Interviewer: The target is a cyclic nucleotide-binding domain-containing protein from Pseudomonadota: MTPSITYLHLLRHTPFFTSLETDQLRWVIAHSREWEVRTGGTIASSRQPGDSDGYWVLLDGGWTLRVGDHAVSSRHADPGKWFDQDLLAAQPFALVATEHSYVMHIARAEMDDMVARGFAFGRHLDAGRSLYRAIAQDAAPAPATQ

The starting minibinder is: SEEEEEEEELPPDSEEAQALVAELAPEIVKQLDGPKAEIEFREEIYIRYVFRQMLREHGVSRKNLDGMWEKLLQKVKELRKELEEEEEEEEQ

The two are predicted to dock like this:
């Protein structure tokens, strides 16, 4: 089935995909799955393994990443609206919808294939890694205040 | 101080919320792929995204989305069905 023009339009306005050309966007659409998640629903968690490995992209709504006692919220337009659990270096986490949300999941093998094909994710991946590195630093025990 | 931008929460079943749904649904329908009564899941995602942007433009809280969502979807489906029926009649 040919992807909807309206869905292509949504992805062009989704920051994770803004550098991709139309043919690359069509590839993403054909090699991903979308999920509806209710407010408070768990999108991905270190306690619930399964087919959730890979990349999660927030298409609409909002989510919060919890690592230890720290939380960082993101919305559709935010630079950290995608998530890959591998970036937390096995720290316990929960990615939870803060409002009724729609998310895309790209399996790790599919994402690796897209990167190998030269899809222009690099800038967004770098921005998200910086965000997740900061979250990991904030979740670490704070040095004694001196 | 960073006073948050004033976002008004409308009572979900208020006349104001219902009037806004009636105003916005036709505009959303114009952006969809043709006059098709059924809303595909990926279209639903787009509709919700656009509706969120429209609420922001009208100064309405994003939290109103859930309270207005089913009525918005229903109105969009009704308008598309009317358009689909009109096209079927013209093609005969």

Designer: All structures and binding outcomes here are computed predictions, not measurements.

Interviewer: What happens when the binder takes Leu32 to Thr and Arg42 to Ile?

Designer: Predicted binding is greatly reduced, and no reliable pose emerges. Arg42, on binder helix 2, forms a salt bridge with target Glu34, hydrogen-bonds to the Ile29 backbone and rests against Tyr7. Isoleucine's side chain can make neither polar contact. That probably matters more than changing loop residue Leu32, which only grazes target Thr6.

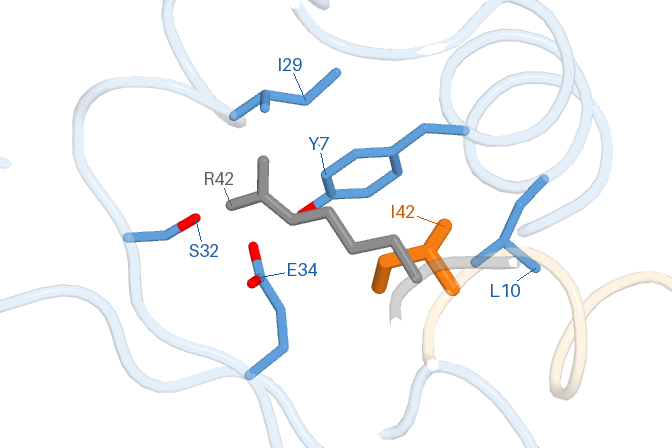
Arg42 to Ile near target Tyr7, Ile29 and Glu34, with the old side chain gray, the new one orange and target residues blue. Dashes in these pictures mark polar contacts in a single prediction; some don't hold up in repeat predictions, and the text doesn't count them.

Interviewer: Back on the starting design, what about Leu32 to Asp with Tyr49 to Phe?

Designer: The pair is predicted to be very damaging, leaving no dependable pose. Tyr49, on binder helix 2, lies against target Leu10 and His76. Phenylalanine removes its hydroxyl, while aspartate adds a charge near target Thr6. Either could be responsible.

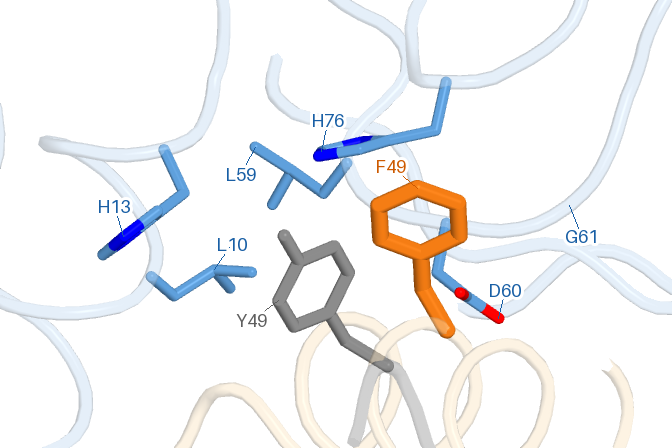
Tyr49 to Phe, overlaid on the earlier pose, near target Leu10, Asp60 and His76.

Interviewer: And Asp33 to Asn with Tyr49 to Pro?

Designer: This is expected to reduce affinity. Binder loop position 33 loses its hydrogen bonds to target Ser4 and the Ile5 and Thr6 backbone. The pose shifts, and despite some new packing, binder Phe41 leaves target Glu34, Trp35 and Glu36. Proline may also distort helix 2.

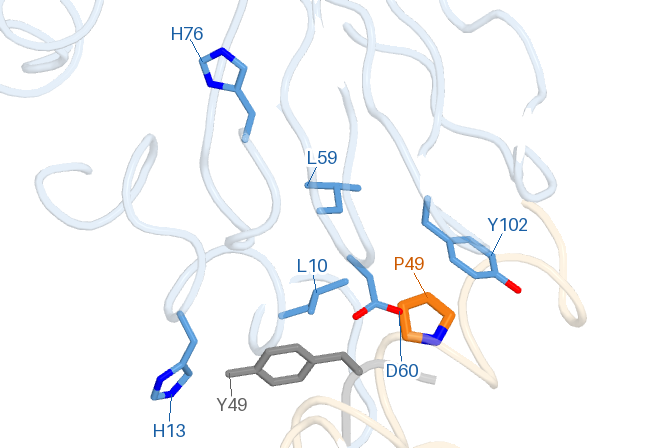
Tyr49 to Pro near target Leu10, Asp60 and Tyr102.

Interviewer: How do Glu44 to Gln and Asp66 to Asn fare?

Designer: Predicted binding is reduced. Glutamine removes a like-charge pairing with target Glu36 and keeps the hydrogen bond to target Tyr102. Position 66, on binder helix 3, skims target His100 either way. These contacts don't explain the decline.

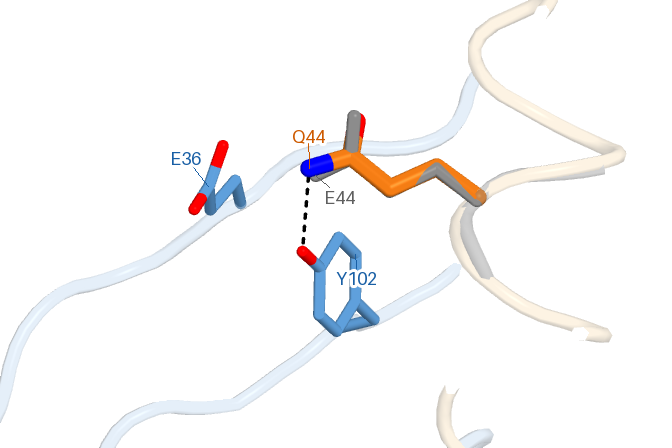
Glu44 to Gln beside target Glu36 and Tyr102.

Interviewer: What about Phe41 to Leu with Glu44 to Asp?

Designer: They are expected to reduce affinity sharply, and the binder cannot be placed reliably. Its Phe41 ring covers target Glu34, Trp35, Glu36 and Tyr102. Leucine offers less surface, and the shorter aspartate may not reach target Tyr102.

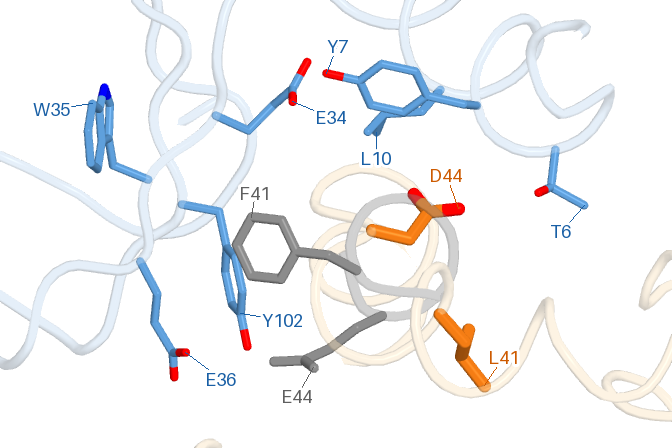
Phe41 to Leu and Glu44 to Asp, overlaid on the earlier pose, near target Trp35, Glu36 and Tyr102.

Interviewer: The next step pairs Arg52 to Asn with Trp69 to Leu.

Designer: It is predicted to be damaging. Binder Arg52 forms salt bridges with target Asp60 and Glu99, whereas neutral asparagine only hydrogen-bonds to Asp60. Lost charge pairing is a plausible cause, though binder position 69 also gives up a faint contact with target His100.

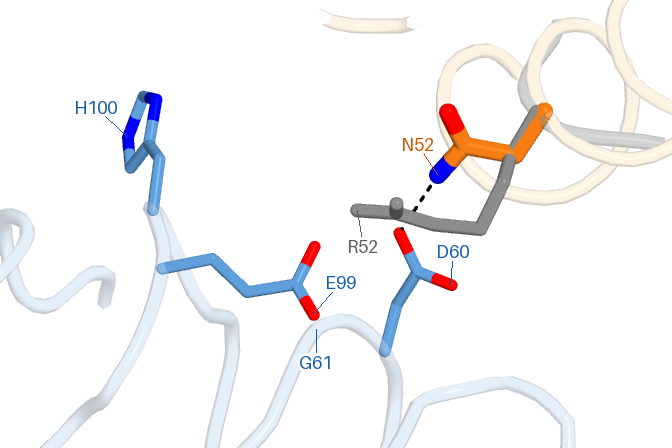
Arg52 to Asn near target Asp60 and Glu99.

Interviewer: And Arg48 to Ala with Arg52 to Gln?

Designer: Predicted binding is severely reduced, with no trustworthy pose. Both binder arginines pair with target Asp60, and Arg48 also leans on target His100 and Tyr102. Removing both charges probably leaves this acidic patch without a partner.

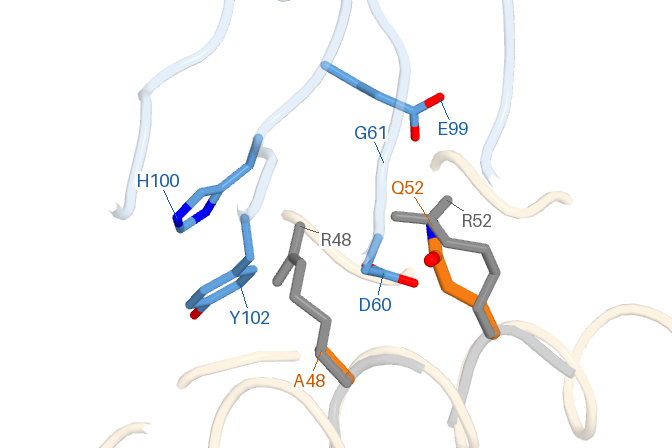
Arg48 to Ala and Arg52 to Gln, overlaid on the earlier pose, near target Asp60 and Glu99.

Interviewer: What about Arg48 to His with Asn64 to Asp?

Designer: This is expected to enhance affinity greatly, and both substitutions enter the running best. Binder His48 trades the salt bridge for hydrogen bonds to target Asp60 and His100, while staying against Tyr102. Binder Tyr49 gains packing and a backbone hydrogen bond with target Asp60, although binder Asp33 and Tyr46 lose some packing.

The compact ring may let helix 2 settle closer to the acidic patch. Binder position 64 has no lasting target contact before or after, but an indirect contribution remains possible.

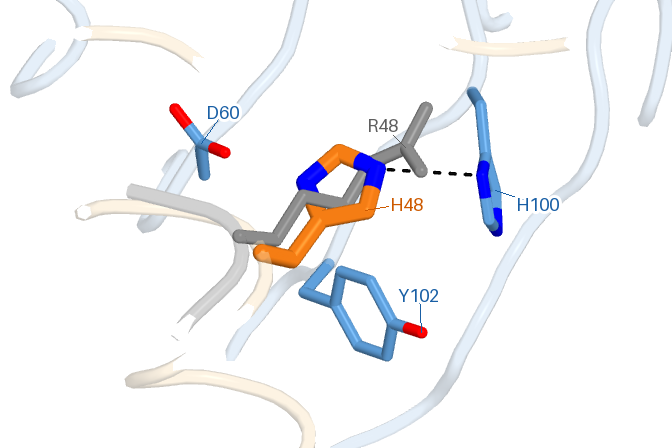
Arg48 to His among target Asp60, His100 and Tyr102.

Interviewer: On that design, what do Tyr46 to His and Arg62 to His do?

Designer: They are predicted to be damaging. In the running best, binder Arg62 forms a salt bridge with target Glu99. Histidine, mostly uncharged, merely rests against Glu99 and target His76, which may explain the loss. Binder position 46 still touches target Thr6, but binder Asp33 loses its bond to the target's Ile5 backbone.

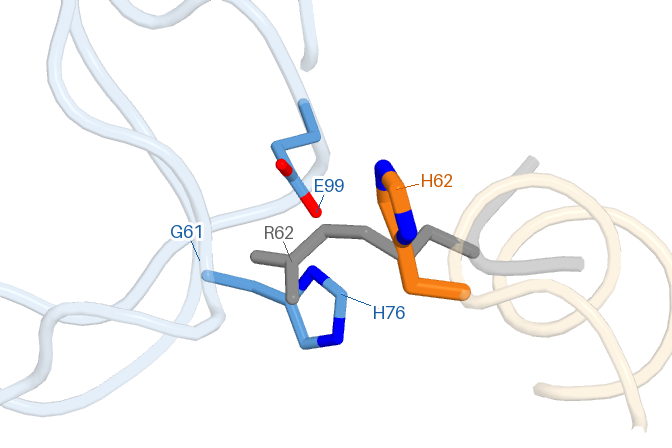
Arg62 to His near target His76 and Glu99.

Interviewer: And Arg52 to Pro with Asp66 to Asn?

Designer: Predicted binding is greatly reduced, and no convincing complex forms. Proline cannot keep the salt bridges to target Asp60 and Glu99, and may disrupt helix 2. Binder Asp66 hydrogen-bonds to target Thr39 in the running best, so its replacement could contribute too.

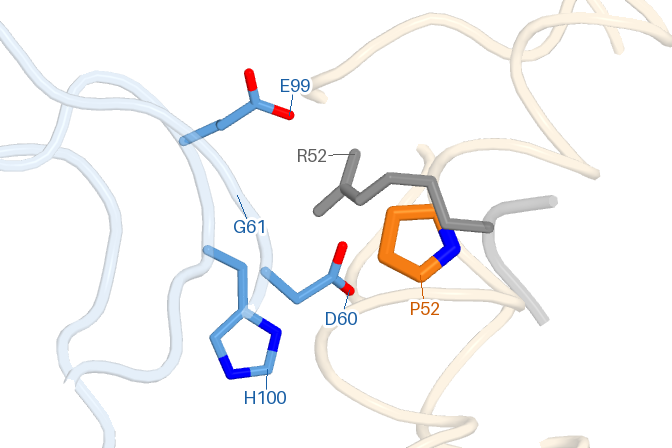
Arg52 to Pro, overlaid on the earlier pose, near target Asp60, Glu99 and His100.

Interviewer: How about Ile45 to Pro with Tyr46 to Leu?

Designer: This step is predicted to be highly damaging, with no reliable placement. Binder Ile45 nestles among target Leu10, Glu34, Leu59 and Tyr102, while binder Tyr46 meets target Thr6. Proline likely disturbs both this largely hydrophobic packing and the helix presenting it.

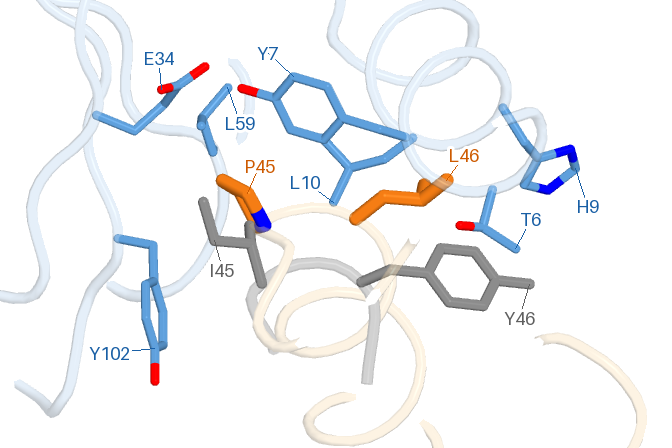
Ile45 to Pro and Tyr46 to Leu, overlaid on the earlier pose, near target Thr6, Leu10 and Leu59.

Interviewer: What follows from Tyr49 to Leu and Arg52 to Leu?

Designer: They are expected to reduce affinity steeply, leaving the pose uncertain. Binder Tyr49 spans target Leu10 and Asp60, and binder Arg52 pairs with target Asp60 and Glu99. Leucine suits helices, but presumably cannot replace the ring's reach or the arginine's charge.

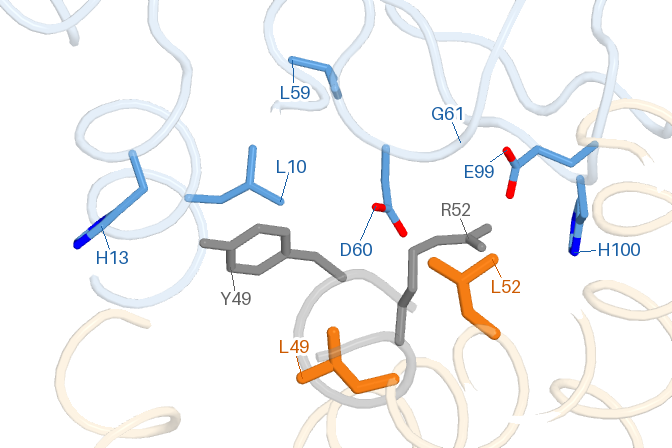
Tyr49 to Leu and Arg52 to Leu, overlaid on the earlier pose, near target Leu10, Asp60 and Glu99.

Interviewer: And Phe41 to Leu with His48 to Arg?

Designer: Predicted binding is reduced. Binder Leu41 no longer reaches target Glu36. Binder Arg48 regains its salt bridge to target Asp60 but loses His100, and binder Tyr49 leaves Asp60. That fits the idea that histidine seats the helix better, although the two substitutions' effects aren't separated.

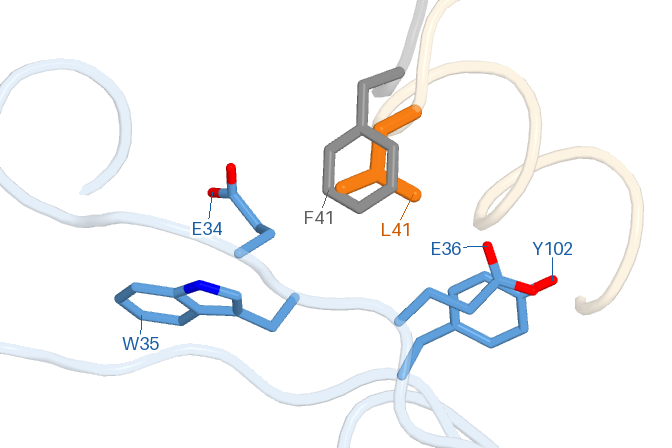
Phe41 to Leu near target Glu34, Trp35, Glu36 and Tyr102.

Interviewer: What about Leu32 to Asn with Leu65 to Ile?

Designer: The combination is predicted to be damaging. Binder position 32 still grazes target Thr6, while position 65 loses its light touch on target His100. Binder Asp66 gains packing against His100, and binder Arg52 loses its bond to that residue's backbone. These small changes offer no clear cause.

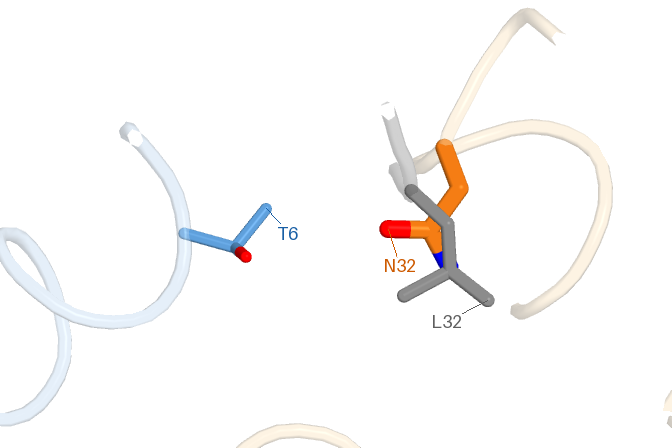
Leu32 to Asn beside target Thr6.

Interviewer: And Gln18 to Lys with Asp33 to Glu?

Designer: Predicted binding is essentially unchanged, so neither is carried forward. Position 18, on binder helix 1, makes no persistent target contact, and glutamate preserves Asp33's charge and its hydrogen bond to the target's Ile5 backbone.

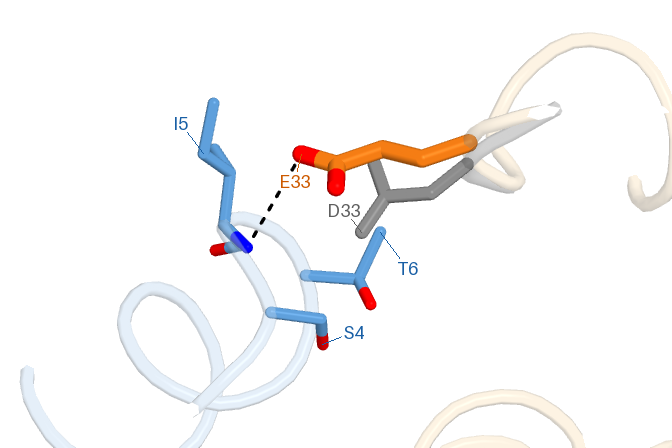
Asp33 to Glu near target Ser4, Ile5 and Thr6.

Interviewer: How do Ile45 to Leu and Leu65 to Ile fare?

Designer: They are expected to reduce affinity. Binder Leu45 gains target Tyr7 but loses Glu34, and binder Arg42 also stops packing against Glu34. Side-chain branching may matter here, but Ile65 and the same changes around target His100 also appeared alongside Asn32, so leucine cannot take all the blame.

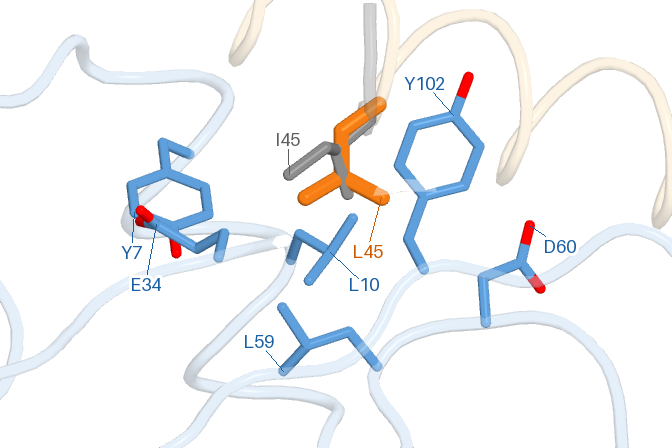
Ile45 to Leu among target Tyr7, Leu10, Glu34 and Leu59.

Interviewer: What about Leu65 to Ser with Glu70 to Asp?

Designer: Predicted binding is improved, and both join the running best. Binder Asp70 keeps the salt bridge to target Arg38, while Ser65 gives up the faint contact with target His100. Binder Asp66 leaves target Thr39 to lie against His100 and hydrogen-bond to its backbone. The Ile65 variants gain that packing without that bond, so the bond may be what helps. Neither substitution can be credited alone.

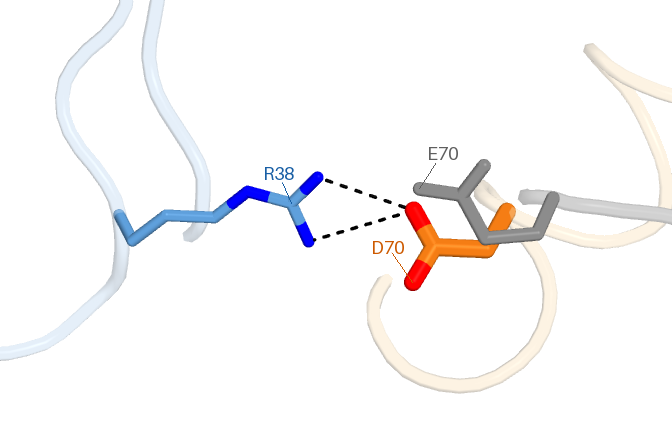
Glu70 to Asp beside target Arg38.

Interviewer: From there, what do Gly34 to Leu and Asp66 to Met do?

Designer: They are predicted to be damaging. Binder Met66 stays against target His100 but loses the backbone hydrogen bond, again suggesting that bond matters. Binder position 34 has no stable target contact either way, though replacing glycine could strain its loop.

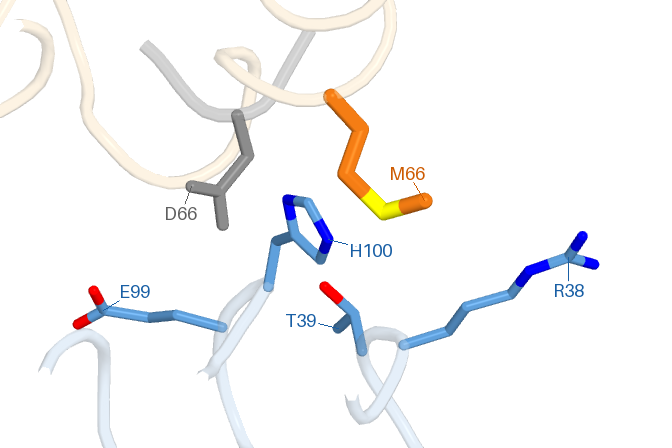
Asp66 to Met near target Thr39 and His100.

Interviewer: And Glu4 to Tyr with Glu87 to Ala?

Designer: The pair is predicted to be tolerated, with no real gain, so the running best stands. Neither binder position engages the target before or after.

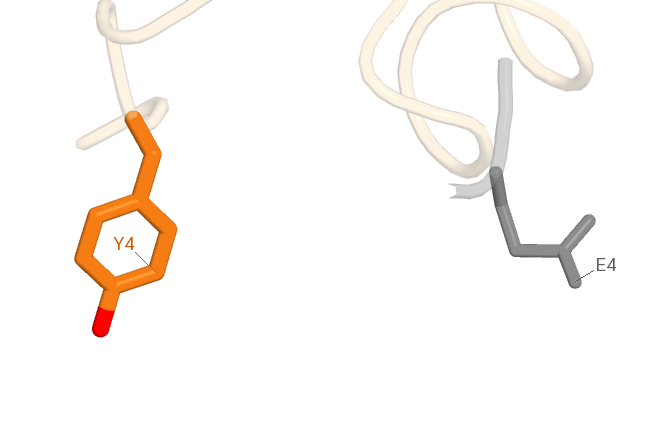
Glu4 to Tyr, with the old binder overlaid on the new pose and no target residue close enough to draw.

Interviewer: Which design is best overall?

Designer: The one carrying Arg48 to His, Asn64 to Asp, Leu65 to Ser and Glu70 to Asp. Its predicted binding is greatly improved over the start, and its interface is modelled with confidence: SEEEEEEEELPPDSEEAQALVAELAPEIVKQLDGPKAEIEFREEIYIHYVFRQMLREHGVSRKDSDGMWDKLLQKVKELRKELEEEEEEEEQ

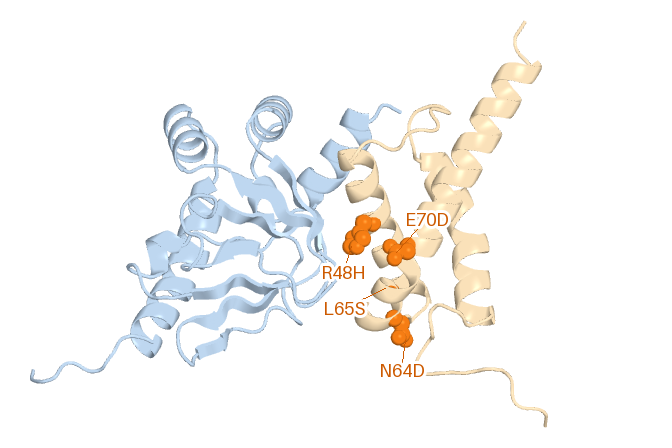
The final complex, with the target pale blue, the binder pale orange and side chains that differ from the start as orange spheres.

Interviewer: What does this target want from a binder?

Designer: The predictions favor an interface carried by binder helix 2, though paired substitutions make each preference an inference. They favor aromatic Phe41 over target Glu34, Trp35 and Glu36, Arg42 paired with target Glu34, and branched, hydrophobic Ile45 against target Leu10 and Leu59. Around target Asp60, they favor a compact, hydrogen-bonding His48, a tyrosine at 49 and a positive Arg52.

On binder helix 3, they favor Arg62 opposite target Glu99, Asp66 bonded to the target's His100 backbone, and an acid at 70 facing target Arg38, alongside a small Ser65. They disfavor prolines in helix 2, a smaller side chain at 41, and removing the positive charge at binder positions 42, 52 or 62.